# Side-chain replacements in a nanobody against a Stenotrophomonas transcriptional regulator

Target, a Stenotrophomonas transcriptional regulator (possibly one domain of it): MSYEYRLVFDHASVARRVMQVLAADAACVGRQGADLWLKDPGLHSDADYDVRLTCEGECSLWLQVQLRSDYLHALLHDALDGASVLCHEEGNVSEAVTLRAVFCIR

Starting nanobody (VHH): QVQLVETGGGLVQPGGSLKLSCAASGSISDLLSMGWYRQAPGKQRELVATMFRRGTIVSEDSVKGRFTISRDNAKNTVYLQMNSLKPEDTAVYYCNAAELGINAENYWGQGTQVTVSS

The site combined helices and loops. The nanobody's CDR2 lay against the target's helical residues Tyr71, Ala74, Leu75 and Asp78 and reached Asp81 in the following loop. CDR3 met target Val21, Ala24, Asp25 and Asp81, while the framework touched target Ala26, Pro41, His44 and Tyr71.

All structures and effects on binding came from computational prediction, and none was measured. Numbering is sequential along each chain and follows no antibody scheme. Each trial was built on and compared with the best design so far, called the reference.

## Trial 1: M34I and V58I

The binder's Met34, in CDR1, had no steady target contact, and Val58, in CDR2, rested against target Tyr71. With both replaced, predicted affinity rose, and the variant became the reference.

Ile58 reached target Asp70 as well as Tyr71, while Ile34 still made no steady contact. Elsewhere, binder Tyr37 met target Ala26, binder Thr50 met target Tyr71, and the backbone of binder Arg53 hydrogen-bonded to target Asp78. The extra carbon at 58 may have filled the interface better, although the two replacements were not separated.

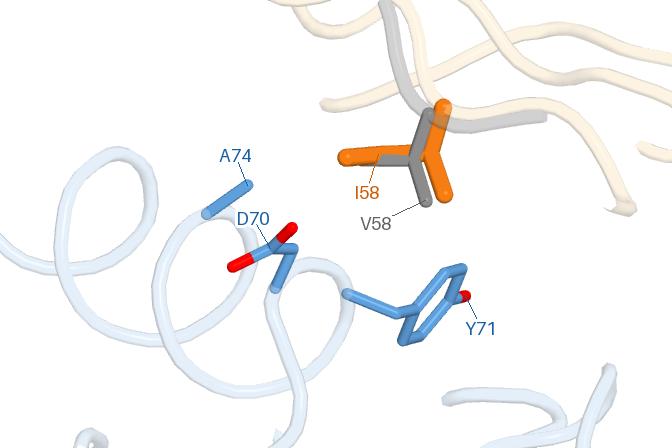
V58I, with the old side chain in gray, the new one in orange, and target Asp70, Tyr71 and Ala74 in blue. Dashes in these pictures mark polar contacts in a single prediction; only those that persist from model to model count as bonds in the text.

## Trial 2: F52W

Phe52, in CDR2, sat against target Tyr71, Ala74, Leu75 and Asp78. Tryptophan here was computed to be strongly unfavorable. The nanobody could no longer be placed with confidence, so no new contacts could be read. The double ring was probably too large for a patch that suited a phenyl group.

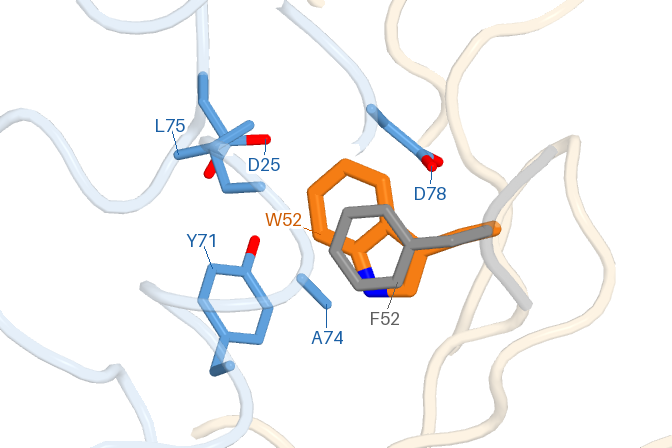
F52W beside target Tyr71, Ala74, Leu75 and Asp78.

## Trial 3: S33N

Ser33, in CDR1, had no lasting contact with the target. The predicted effect of asparagine was positive, and it was carried forward.

Asn33 formed a hydrogen bond to target Asp25, and binder Arg54 shifted its packing from target Asp81 to His77. The longer amide side chain likely reached an acidic partner that lay beyond the serine hydroxyl.

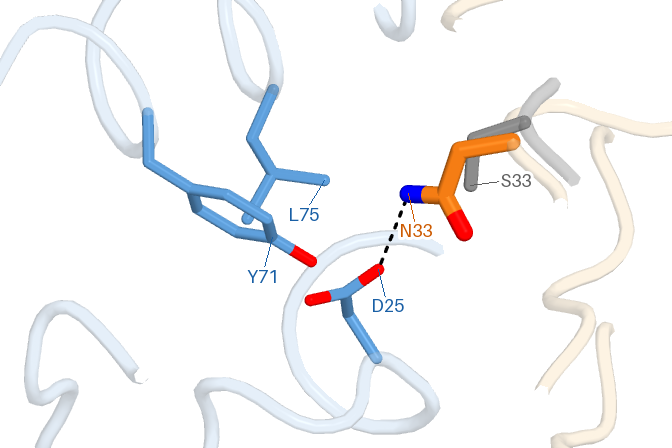
S33N with target Asp25, Tyr71 and Leu75.

## Trial 4: R54K and I58L

In CDR2, Arg54 lay against target His77 and Asp78, with its backbone hydrogen-bonded to the latter, and Ile58 touched target Asp70 and Tyr71. Predicted affinity fell, and the reference stayed.

Lys54 kept the contacts with target Asp78 and formed a salt bridge to Asp81, but lost His77. Leu58 had the same partners as isoleucine, and binder Leu32 gained target Leu75. The new salt bridge was therefore not enough. Losing arginine's broad guanidinium group or isoleucine's branching pattern may have cost more.

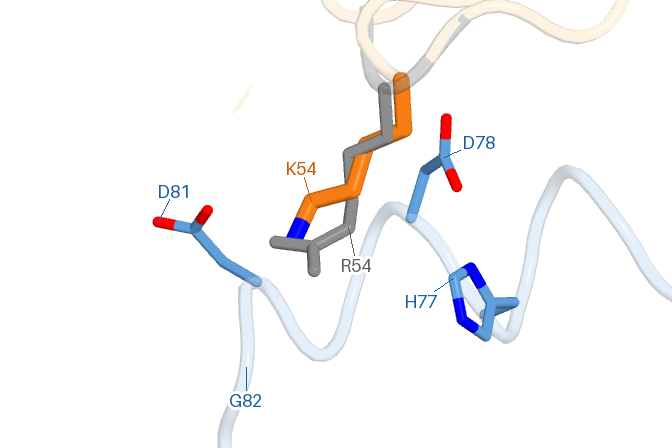
R54K near target His77, Asp78 and Asp81.

## Trial 5: A98P

Ala98, at the base of CDR3, only grazed target Asp25. With proline, predicted affinity fell sharply, and no reliable binding arrangement emerged. So faint a contact hardly explains the loss. Proline restricts the backbone and removes its amide hydrogen, which may have distorted the loop.

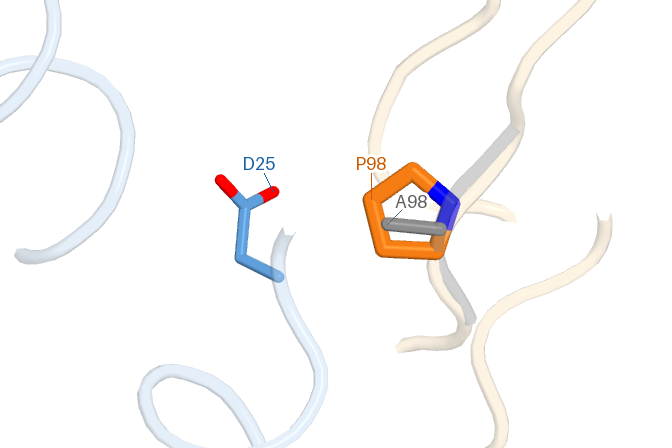
A98P next to target Asp25.

## Trial 6: R54K and A98I

Lysine again replaced binder Arg54, the neighbor of target His77 and Asp78, while isoleucine replaced binder Ala98 at the edge of target Asp25. The pair was computed to be highly unfavorable and left the nanobody's position uncertain. Lys54 had allowed a defined complex in trial 4, so crowding by the branched Ile98 was the likelier cause, though it was not tested alone.

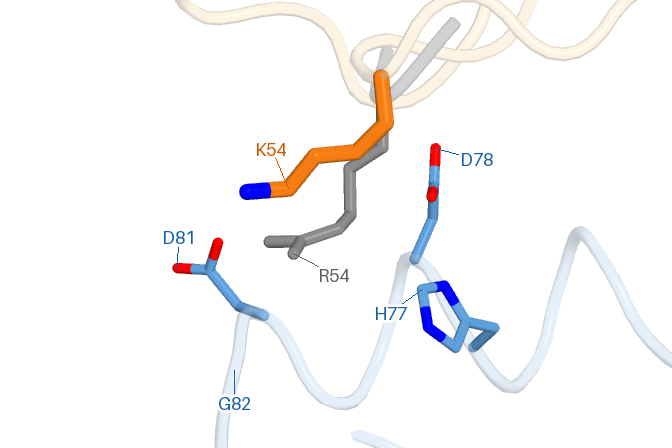
R54K with target His77, Asp78, Asp81 and Gly82.

## Trial 7: F52W and E105Y

Binder Phe52 covered the target helix from Tyr71 to Asp78, whereas Glu105, in CDR3, just brushed target Ala24. The predicted effect was strongly negative, with no dependable model of the complex. Trp52 alone had done the same, so little could be learned about Tyr105.

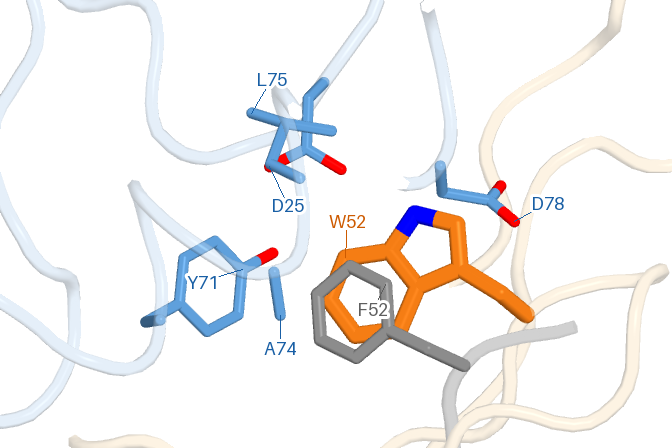
F52W among target Asp25, Tyr71, Ala74, Leu75 and Asp78.

## Trial 8: F52Y and R54I

Both CDR2 residues faced the same target helix, Phe52 around target Ala74 and Leu75, and Arg54 at target His77 and Asp78. Predicted affinity fell steeply, and the contacts could not be resolved. A ring hydroxyl may have been hard to bury, and isoleucine removed a positive charge beside acidic target residues. Either could have been responsible.

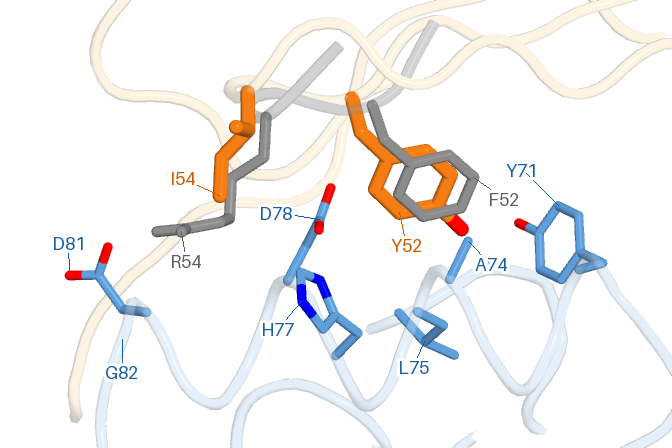
F52Y and R54I with target Tyr71, Ala74, Leu75, His77, Asp78 and Asp81.

## Trial 9: F52Q and L100I

This trial replaced binder Phe52, on the helical patch, together with Leu100 of CDR3, which leaned on target Ala79 and Asp81. The combination was computed to be very unfavorable, and no trustworthy placement remained. Flexible, polar glutamine was probably a poor substitute for a flat nonpolar ring, though Ile100 may have contributed.

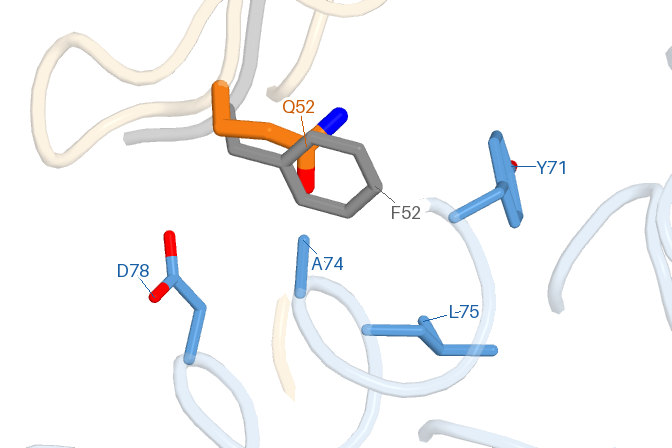
F52Q, with the variant overlaid on the earlier design's pose, beside target Tyr71, Ala74, Leu75 and Asp78.

## Trial 10: N33S and A104S

Binder Asn33 hydrogen-bonded to target Asp25, and Ala104, in CDR3, touched target Val21. Serine at both positions had a large negative predicted effect and left the binding geometry unclear. Reverting position 33 undid the gain of trial 3. The larger loss here suggested that a hydroxyl beside the target's nonpolar Val21 added a penalty.

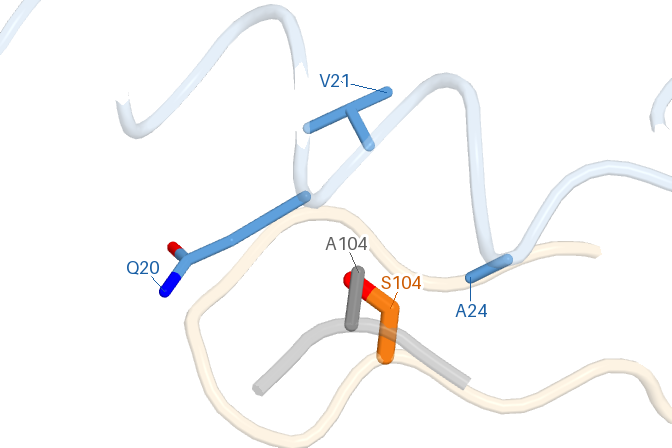
A104S near target Gln20, Val21 and Ala24.

## Trial 11: L100R

Binder Leu100 lay against target Ala79 and Asp81. With arginine in its place, predicted affinity fell far below that of the reference.

Arg100 only skimmed target Val21 and Asp81 and formed no salt bridge. Binder Arg54 also lost target His77, and binder Thr56 lost target Ala74. Despite the nearby acid, this position seemed to need compact nonpolar packing.

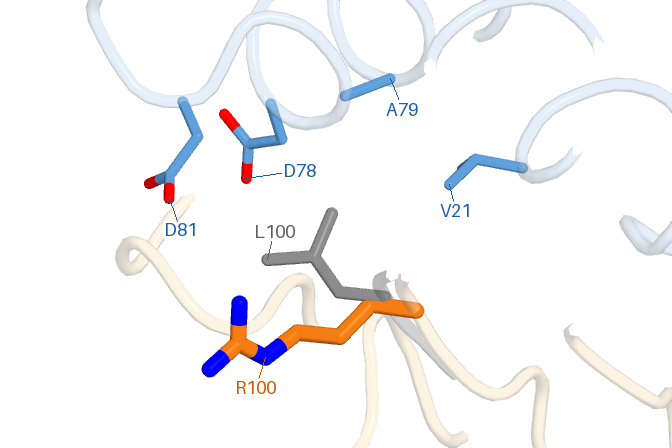
L100R with target Val21, Asp78, Ala79 and Asp81.

## Trial 12: F52T and A104K

The binder's Phe52 contacted target Tyr71, Ala74, Leu75 and Asp78, and its Ala104 contacted target Val21. Replacing both was computed to be strongly unfavorable, and the model settled on no convincing complex. Threonine probably left the ring's space unfilled, while lysine brought bulk and charge to a small nonpolar contact. Their shares could not be separated.

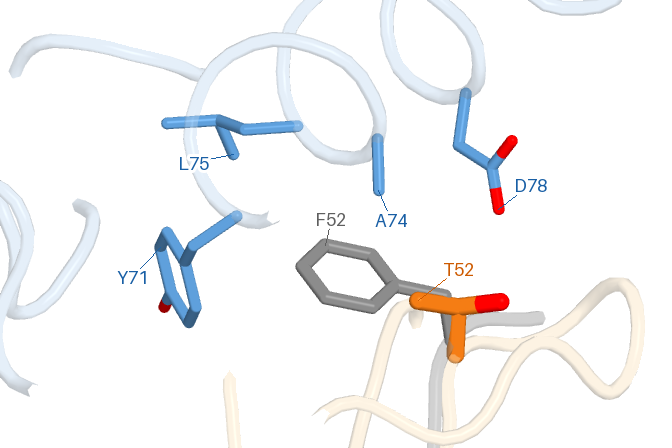
F52T, with the variant superimposed on the earlier design's pose, near target Tyr71, Ala74, Leu75 and Asp78.

## Trial 13: R53Y

Arg53, in CDR2, formed a salt bridge with target Asp81, and its backbone hydrogen-bonded to target Asp78. Tyrosine's predicted effect was severely negative, and the nanobody lacked a well-defined position. A neutral ring cannot form that salt bridge, which suggested that the charge pairing helped anchor CDR2.

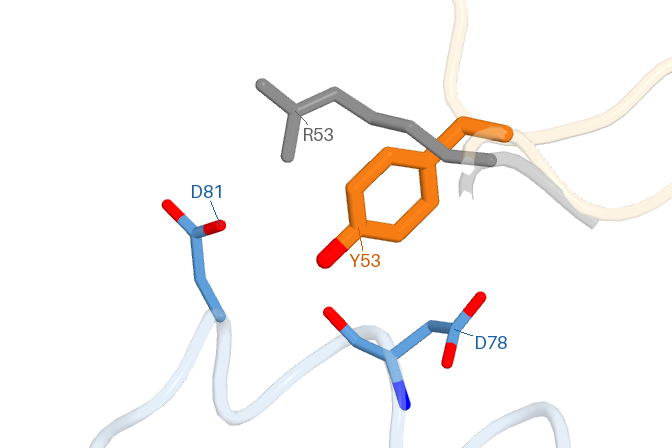
R53Y, with the variant placed on the earlier design's pose, beside target Asp78 and Asp81.

## Trial 14: T56K

Thr56, in CDR2, rested on target Ala74. Predicted affinity fell sharply with lysine. Lys56 formed a salt bridge with target Asp70 but gave up the contact with Ala74. An ion pair that was probably exposed to water seemed a poor exchange for the close fit of a short side chain.

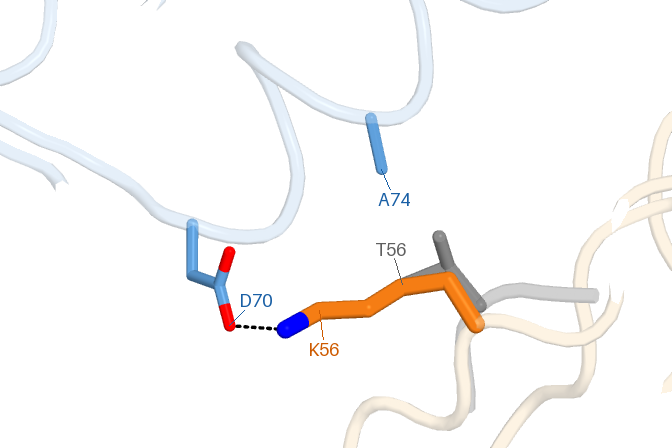
T56K with target Asp70 and Ala74.

## Trial 15: D30S and A98G

Asp30, in CDR1, had no steady target contact, and binder Ala98 lightly touched target Asp25. The pair was computed to be favorable and became the reference.

Neither Ser30 nor Gly98 contacted the target consistently, but binder Asn106 gained packing against target Ala24 and Asp25. The benefit was probably indirect. Glycine may have let CDR3 settle closer, consistent with the losses in variants carrying proline or isoleucine there. Removing a negative charge may also have eased repulsion from the acidic site. Neither replacement was tested alone.

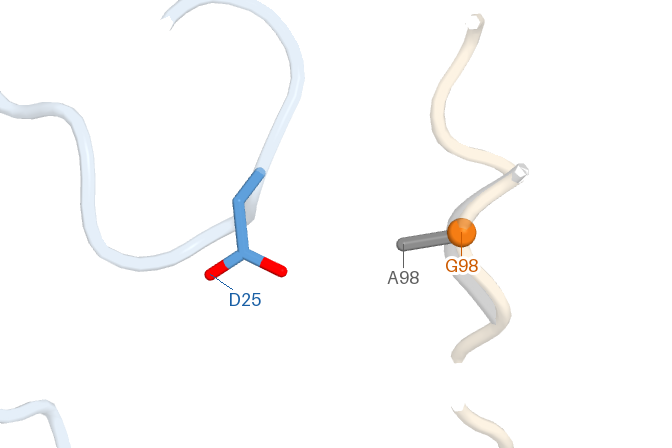
A98G beside target Asp25.

## Trial 16: R53H and N106L

Binder Arg53 bonded to target Asp78 and Asp81, while Asn106, in CDR3, sat against target Ala24 and Asp25. The predicted effect was strongly negative, and no reliable interface remained. Shorter, mostly neutral histidine probably could not keep the salt bridge, echoing the result with tyrosine. Leucine may also have suited the target's charged Asp25 poorly.

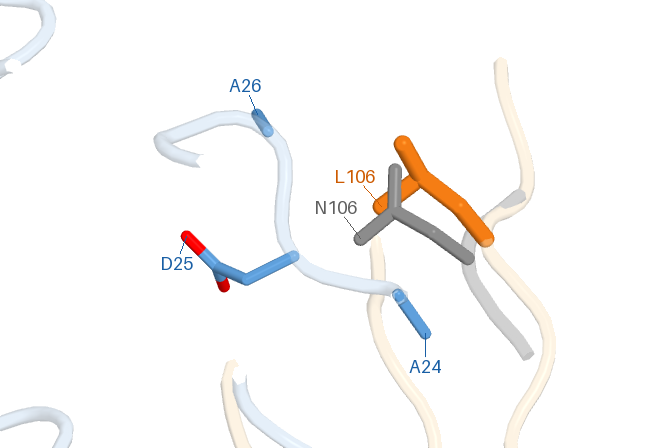
N106L near target Ala24, Asp25 and Ala26.

## The final design

The best design came from trial 15 and carried D30S, S33N, M34I, V58I and A98G. Its predicted affinity was far above that of the start, and its interface was modelled with confidence.

Final sequence: QVQLVETGGGLVQPGGSLKLSCAASGSISSLLNIGWYRQAPGKQRELVATMFRRGTIISEDSVKGRFTISRDNAKNTVYLQMNSLKPEDTAVYYCNAGELGINAENYWGQGTQVTVSS

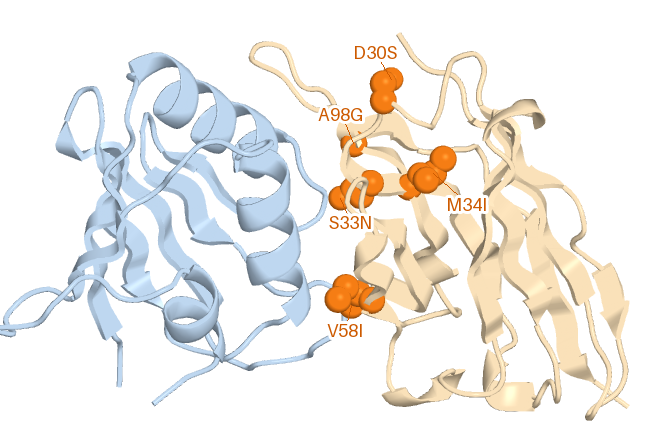
The whole final complex, with the target in pale blue, the binder in pale orange, and side chains that differ from the start as orange spheres.

## What this target wants from a binder

The predictions favored a CDR2 fitted closely to the target helix from Asp70 to Asp78. On the binder, this meant phenylalanine at 52, a short threonine at 56 and probably isoleucine at 58, with arginines at 53 and 54 facing target Asp78 and Asp81.

Around that core, they favored binder Asn33 as a hydrogen-bond partner for target Asp25, nonpolar Leu100 against target Ala79, and probably small residues at binder positions 98 and 104. The framework's Tyr37, Glu46, Leu47 and Trp108 contacted the target loops at Ala26, Pro41 and His44, but were never varied.

The predictions disfavored every variant that replaced binder Phe52 or Arg53, put proline or isoleucine at 98, or placed a long positive side chain at 56, 100 or 104. Although the site is acidic, new salt bridges did not raise predicted affinity where existing packing was lost.